Minibinder against an HNH endonuclease: design notes, step by step

The target was an HNH endonuclease, or possibly one domain of it, from a family of enzymes that cut nucleic acids. The binder was an 87-residue minibinder built from three helices.

Target sequence: MTDTTPPRCAVHTCNRPRHDNRPICNRCMRRAGETLVKRWFATKRTILHHPDVDEYRIRLTGIENRMILNATAYQQIKDTGQRPMWNPRQQVWENPRERAQPIIAAVIRNHAFGRDPNNDADVIDRLIADLYPTDA
Starting binder sequence: SPEEIEVLKKKVEKLEKEVKKAENISDDKLEDIKDLFAAVAFAIMKLMEERSSKGNESYDKEIEQLISLLSRVKSLLQEVEERRRKQ

The structures and the verdicts on binding were all computed; nothing here was measured.

The site lay mostly on target helices, with Q90 and F113 contributed by loops. It mixed three kinds of surface. Target R39, R59 and R66 formed a basic patch, target D54, E55, D120 and D130 supplied acidic spots, and target I58, L69, I108, V123, L127 and L131 offered greasy ground between them.

In the starting model, binder helix 2 did most of the work. Its acids E31, D32 and D35 paired with the target arginines, while F37, F42, M45 and M48 lay against the hydrophobic stretches, and the small A38 and A39 sat where the helices came close. Helix 1 placed V7 and L8 on target I58 and K11 and K14 beside target E55. Helix 3 added I67, L70 and K74 near target V123, L127 and D130. Each step below was compared with the working design, meaning the best design up to that point.

Step 1. The mutations were E31I and M48I, both on helix 2. Predicted binding was sharply reduced, and the working design stayed as it was. E31 had formed salt bridges with target R39 and R66, and M48 had rested on target F113, D120 and V123. The new complex could not be modelled with confidence, so its contacts cannot be read. Isoleucine cannot replace the charge of E31, which probably hurt, but the pair does not show how much each change mattered.

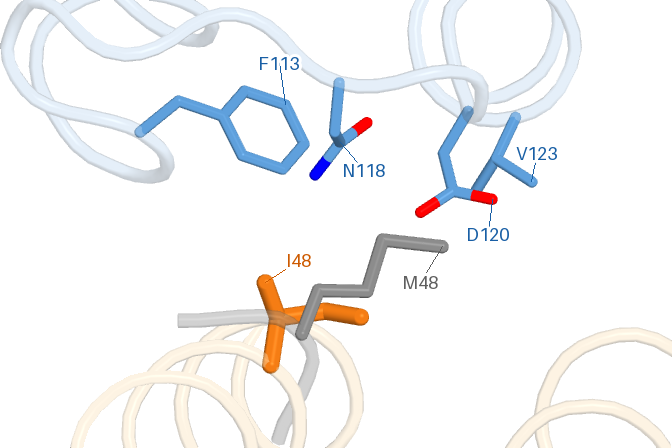
Binder M48I laid onto the earlier design's pose, with the old side chain in gray, the new one in orange and target residues F113, N118, D120 and V123 in blue. Here and below, any dashes link polar atoms that lie close in one sampled model; only those that persist from model to model count as bonds in the text.

Step 2. D35N and F37Y were introduced together on helix 2, and predicted affinity decreased greatly; neither was kept. D35 had bridged target R39 and R66 while lying against R59 and G62. F37 had covered target D130 and L131. No trustworthy arrangement came out of the prediction. Asparagine is close to aspartate in size but neutral, so lost charge pairing is a likely contributor, though the tyrosine may have played a part.

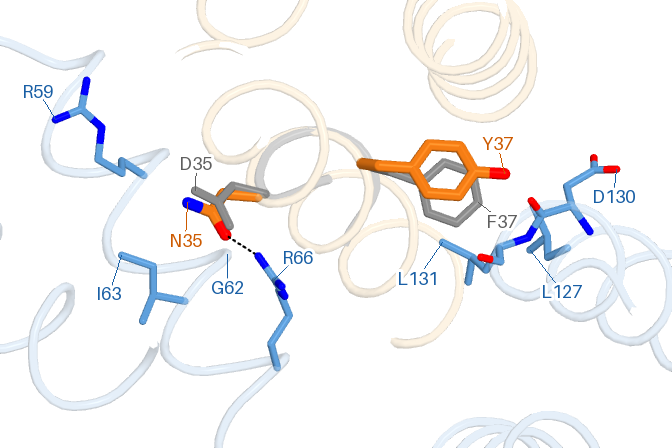
Binder D35N and F37Y, with target residues R59, G62, I63, R66, L127, D130 and L131.

Step 3. K34S on helix 2 was paired with E81D on helix 3. Predicted binding was again much reduced, and the working design did not change. The result was not obvious from charge, since K34 sat near target R66, a like-charged neighbor. It also lay against that arginine, however, and serine is too short to offer the same cover, which may be why the change was costly. E81 had no steady contact with the target. The new pose was too uncertain to interpret.

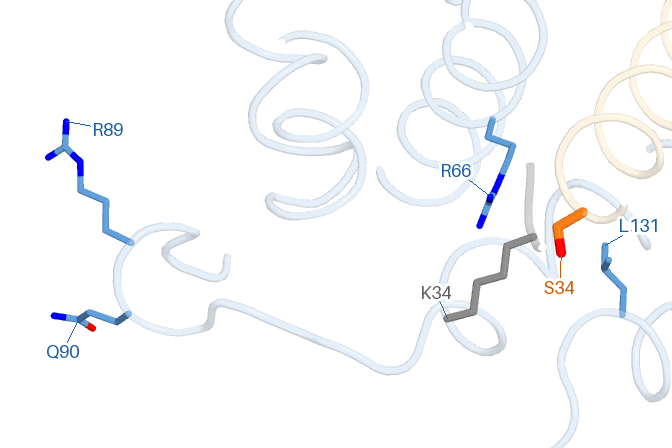
Binder K34S, with target residues R66, R89, Q90 and L131.

Step 4. D32L was tested alone, and a large drop in predicted binding followed, so aspartate stayed. D32 had made a salt bridge with target R59. Leucine is similar in bulk but has no charge to offer an arginine, which plausibly explains the loss. The model did not settle on a dependable pose for the variant.

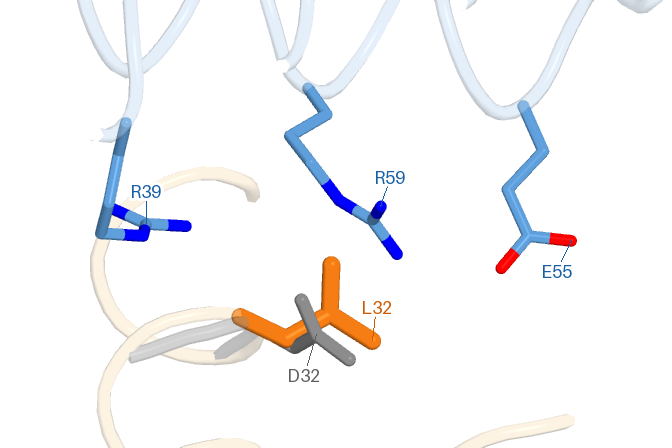
Binder D32L laid onto the earlier design's pose, with target residues R39, E55 and R59.

Step 5. E31S and D35Q changed two helix 2 acids at once. Predicted affinity decreased greatly, and both acids were retained. Each had bridged target R39 and R66, so the double change took two negative charges away from the basic patch. Serine and glutamine are polar but neutral, and polarity alone was probably not enough. The contacts of the variant could not be assigned reliably.

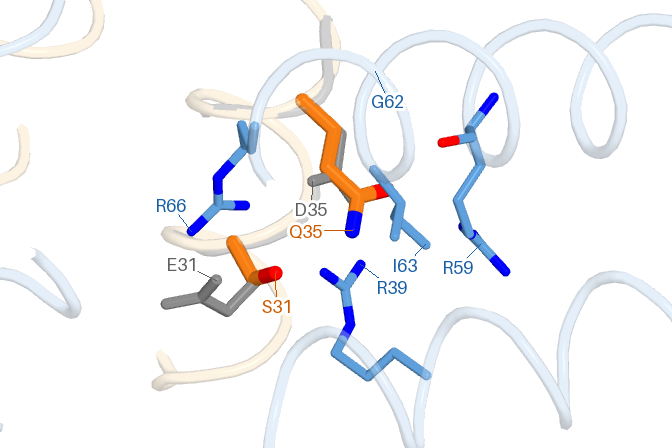
Binder D35Q and E31S laid onto the earlier design's pose, with target residues R39, R59, G62, I63 and R66.

Step 6. A38I, a single mutation in the middle of helix 2, left predicted binding far weaker and was dropped. A38 had fitted against target G62 and R66. Isoleucine is more hydrophobic but also much larger, and the likeliest reason for the loss is that there was little room for it beside the target helix. No confident pose was available to check this.

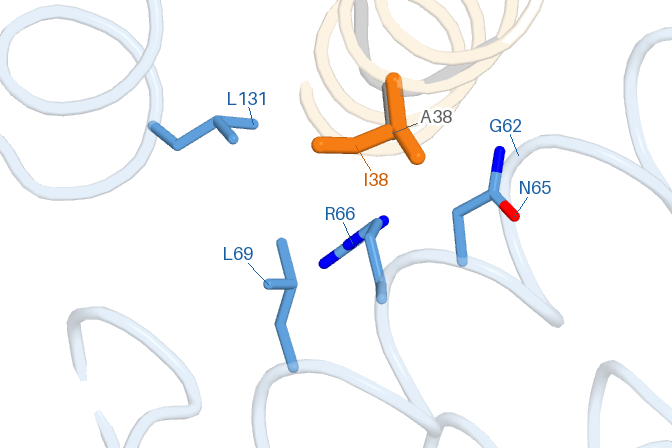
Binder A38I laid onto the earlier design's pose, with target residues G62, N65, R66, L69 and L131.

Step 7. E49V, toward the end of helix 2, improved predicted binding and was carried forward into the working design. E49 had touched target A112, a small nonpolar residue that gives a carboxylate nothing to pair with. V49 was modelled against the neighboring target F113. A nonpolar side chain probably suits this nonpolar corner better than a charged one.

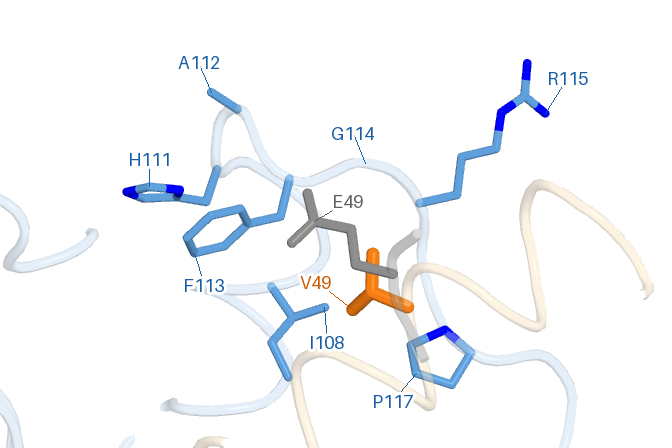
Binder E49V, with target residues I108, H111, A112, F113, G114, R115 and P117.

Step 8. L69I and L70I, adjacent changes on binder helix 3, went in together. Predicted affinity increased, and both became part of the working design. Binder position 69 had no steady target contact before or after. Position 70 stayed against target L127, and binder F37 now reached that leucine too. The swaps keep hydrophobicity and size nearly constant, so the contacts explain the gain only in part, and the two mutations were not separated.

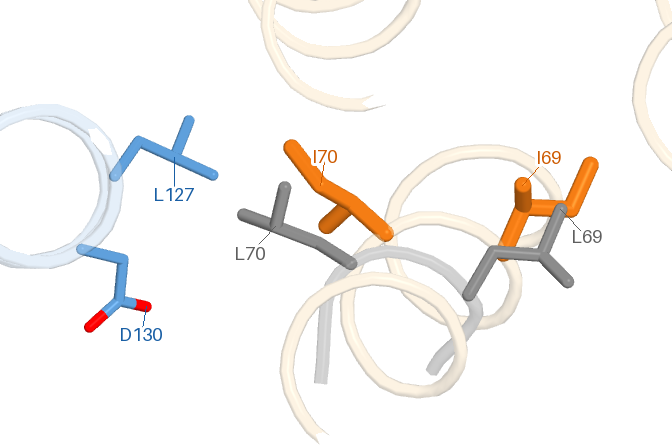
Binder L70I and L69I, with target residues L127 and D130.

Step 9. D32L came back, this time with F42Y. Predicted binding was greatly reduced, and neither was kept. L32 still lay against target R59 but without the salt bridge. Y42 kept its contact with target N65 and lost the one with target L69. The binder also shifted, and V7 came away from target I58. The missing charge at 32 is again a reasonable suspect; the share due to tyrosine is unknown.

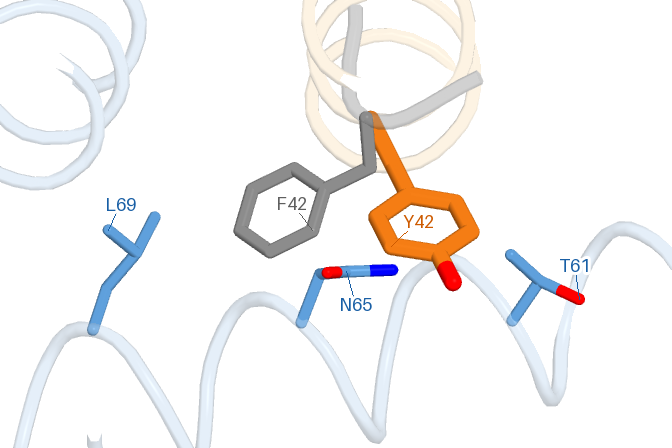
Binder F42Y, with target residues T61, N65 and L69.

Step 10. A38E was combined with M45L, and predicted binding was unchanged, so the working design stood. A38 had touched target G62, R66 and L131, and its backbone had hydrogen-bonded to target N65; E38 kept only slight contacts. L45 reached target L69, I108, I124 and L127, where M45 had met I108 alone. The pose moved, with binder E31 gaining a salt bridge to target R59 while V7 and L8 lost their hold on I58. These gains and losses may have offset one another.

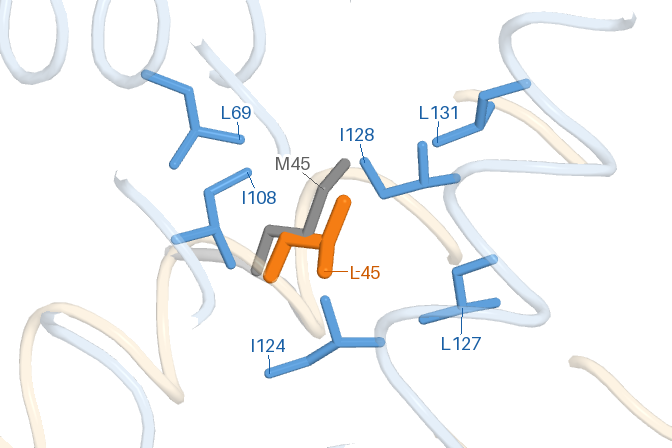
Binder M45L, with the old binder laid onto the new pose and target residues L69, I108, I124, L127, I128 and L131.

Step 11. D35E and L77Q were made together, and predicted affinity fell steeply; the working design was kept. D35 had bridged target R39 and R66, while L77 had made only slight contact with target D130. Glutamate keeps the negative charge but is longer, so the fit at this spot may matter as well as the charge. That remains tentative, because L77Q came along and the pose was unreliable.

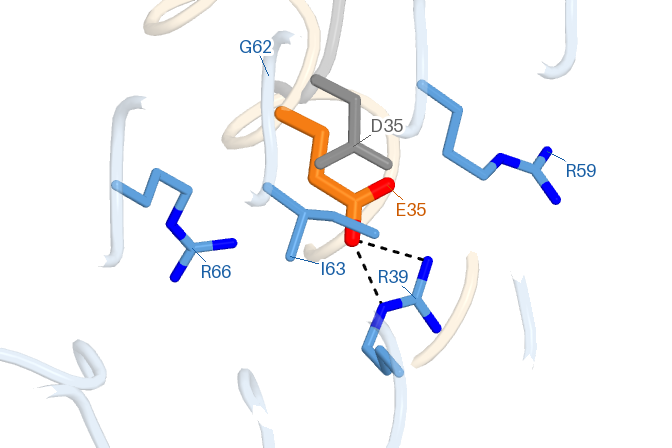
Binder D35E, with target residues R39, R59, G62, I63 and R66.

Step 12. N24G, in a binder loop, was joined with M45L. Predicted binding was about the same, and the working design was not replaced. Position 24 had no steady target contact with either residue. L45 kept target I108 and added I124 and L127. Leucine and methionine are both hydrophobic and similar in size, which fits the small effect, though the extra contacts brought no visible gain.

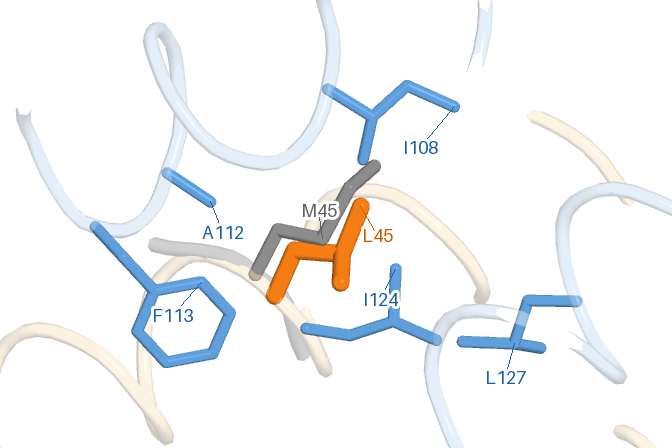
Binder M45L, with target residues I108, A112, F113, I124 and L127.

Step 13. E64K and E81D, both on helix 3, made no real difference to predicted affinity, and neither was adopted. Neither position had a steady contact with the target before or after, which is probably why even a reversal of charge at 64 counted for little. Binder M48 did lose its contact with target F113, without a matching drop in the outcome.

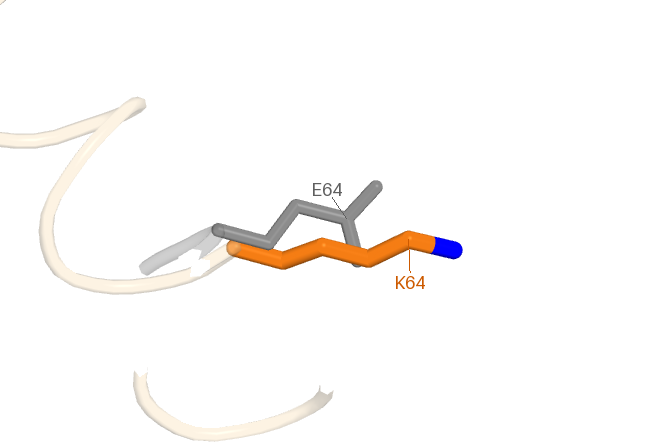
Binder E64K, with no target residue close enough to be drawn.

Step 14. A38E was tried by itself, and predicted binding was heavily reduced; alanine stayed. In the working design A38 lay against target G62, R66 and L131. Glutamate might have been expected to attract R66, but it is much bulkier than alanine, and crowding is the likelier problem. The same mutation had been neutral beside M45L, in a shifted pose. The contacts do not fully explain that difference, and the single variant gave no confident pose.

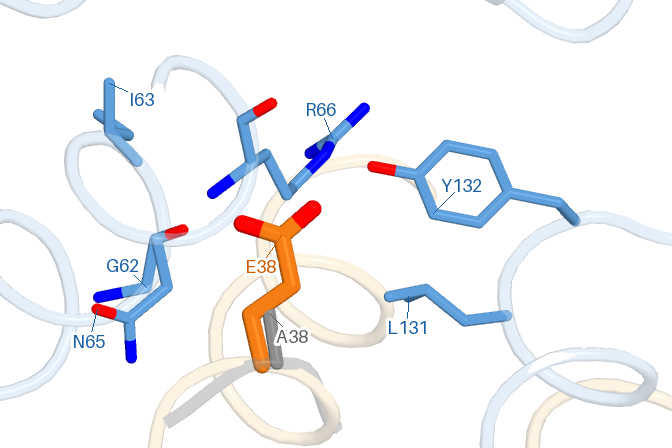
Binder A38E laid onto the earlier design's pose, with target residues G62, I63, N65, R66, L131 and Y132.

Step 15. E31Q, a single change, brought a large decrease in predicted affinity and was rejected. Glutamine nearly matches glutamate in size and shape but is neutral. Since E31 had salt-bridged target R39 and R66, the loss most likely reflects the missing charge. The prediction gave no dependable pose for the variant.

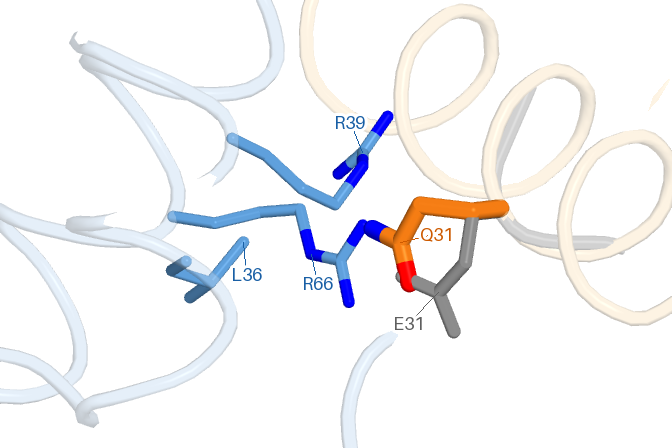
Binder E31Q laid onto the earlier design's pose, with target residues L36, R39 and R66.

Step 16. A39L, also on its own, made predicted binding much weaker, and alanine was kept. L39 held on to target T61 and added I58, and binder F42 gained target H111. Meanwhile V7 lost target D54 and A38 lost G62. The larger side chain probably disturbed its neighbors' fit, so extra contact at one position did not pay.

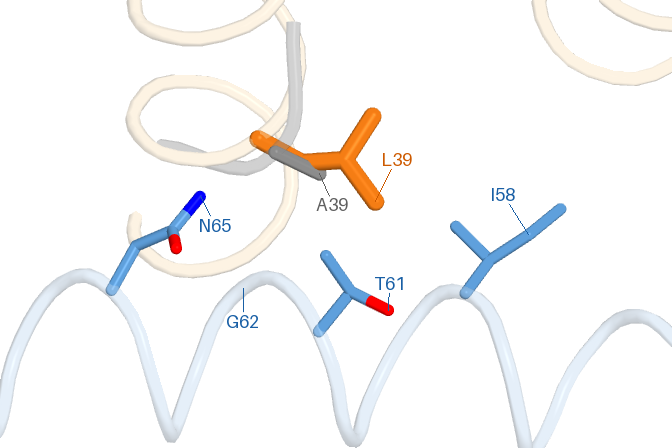
Binder A39L, with target residues I58, T61, G62 and N65.

Step 17. E81D was made alone. Predicted binding was unchanged, and the working design remained in place. Neither glutamate nor aspartate had a steady target contact here, and both carry the same charge, so a flat result is unsurprising. It also makes K34S the likelier cause of the loss in step 3, although that pair was tested in the original background.

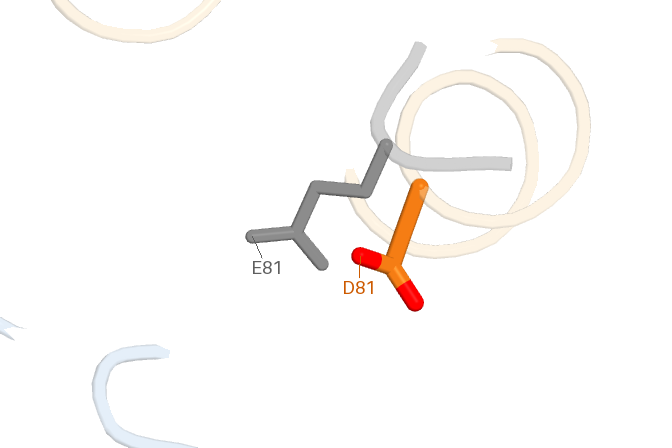
Binder E81D, with no target residue close enough to be drawn.

The best design overall was the one reached at step 8, carrying E49V, L69I and L70I. Its predicted binding was much improved over the start.

Final binder sequence: SPEEIEVLKKKVEKLEKEVKKAENISDDKLEDIKDLFAAVAFAIMKLMVERSSKGNESYDKEIEQLISIISRVKSLLQEVEERRRKQ

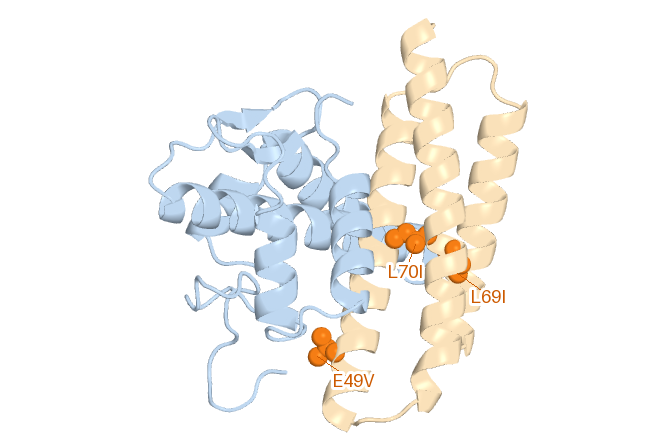
The whole final complex, with the target in pale blue, the binder in pale orange and the side chains that differ from the start as orange spheres.

What this target wants from a binder

The predictions favor a negatively charged face on helix 2 against target R39, R59 and R66. E31 should stay glutamate, since even neutral glutamine was costly, and D32 should stay acidic rather than become leucine. D35 is best left as aspartate: asparagine, glutamine and glutamate all came with large losses, though always alongside another mutation. K34 also looks worth keeping despite its basic neighbor.

Positions 38 and 39 favor alanine. Larger side chains there were costly when tested alone, and A38E was tolerated only together with M45L. Farther along the helix, nonpolar side chains suit the greasy surface: valine at 49 helped, and methionine or leucine at 45 looked equivalent. F37, F42 and M48 fill similar ground, but their replacements were never tested alone. On helix 3, isoleucine at 69 and 70 helped as a pair, with 70 facing target L127.

Positions 24, 64 and 81 appear free to vary, at least for the changes tried. K11, K14, R51 and K74 face target acids and make sense as basic residues, but they were not tested. The main things to avoid are neutralizing the acids that meet the arginines and forcing bulk into the tight stretch at 38 and 39.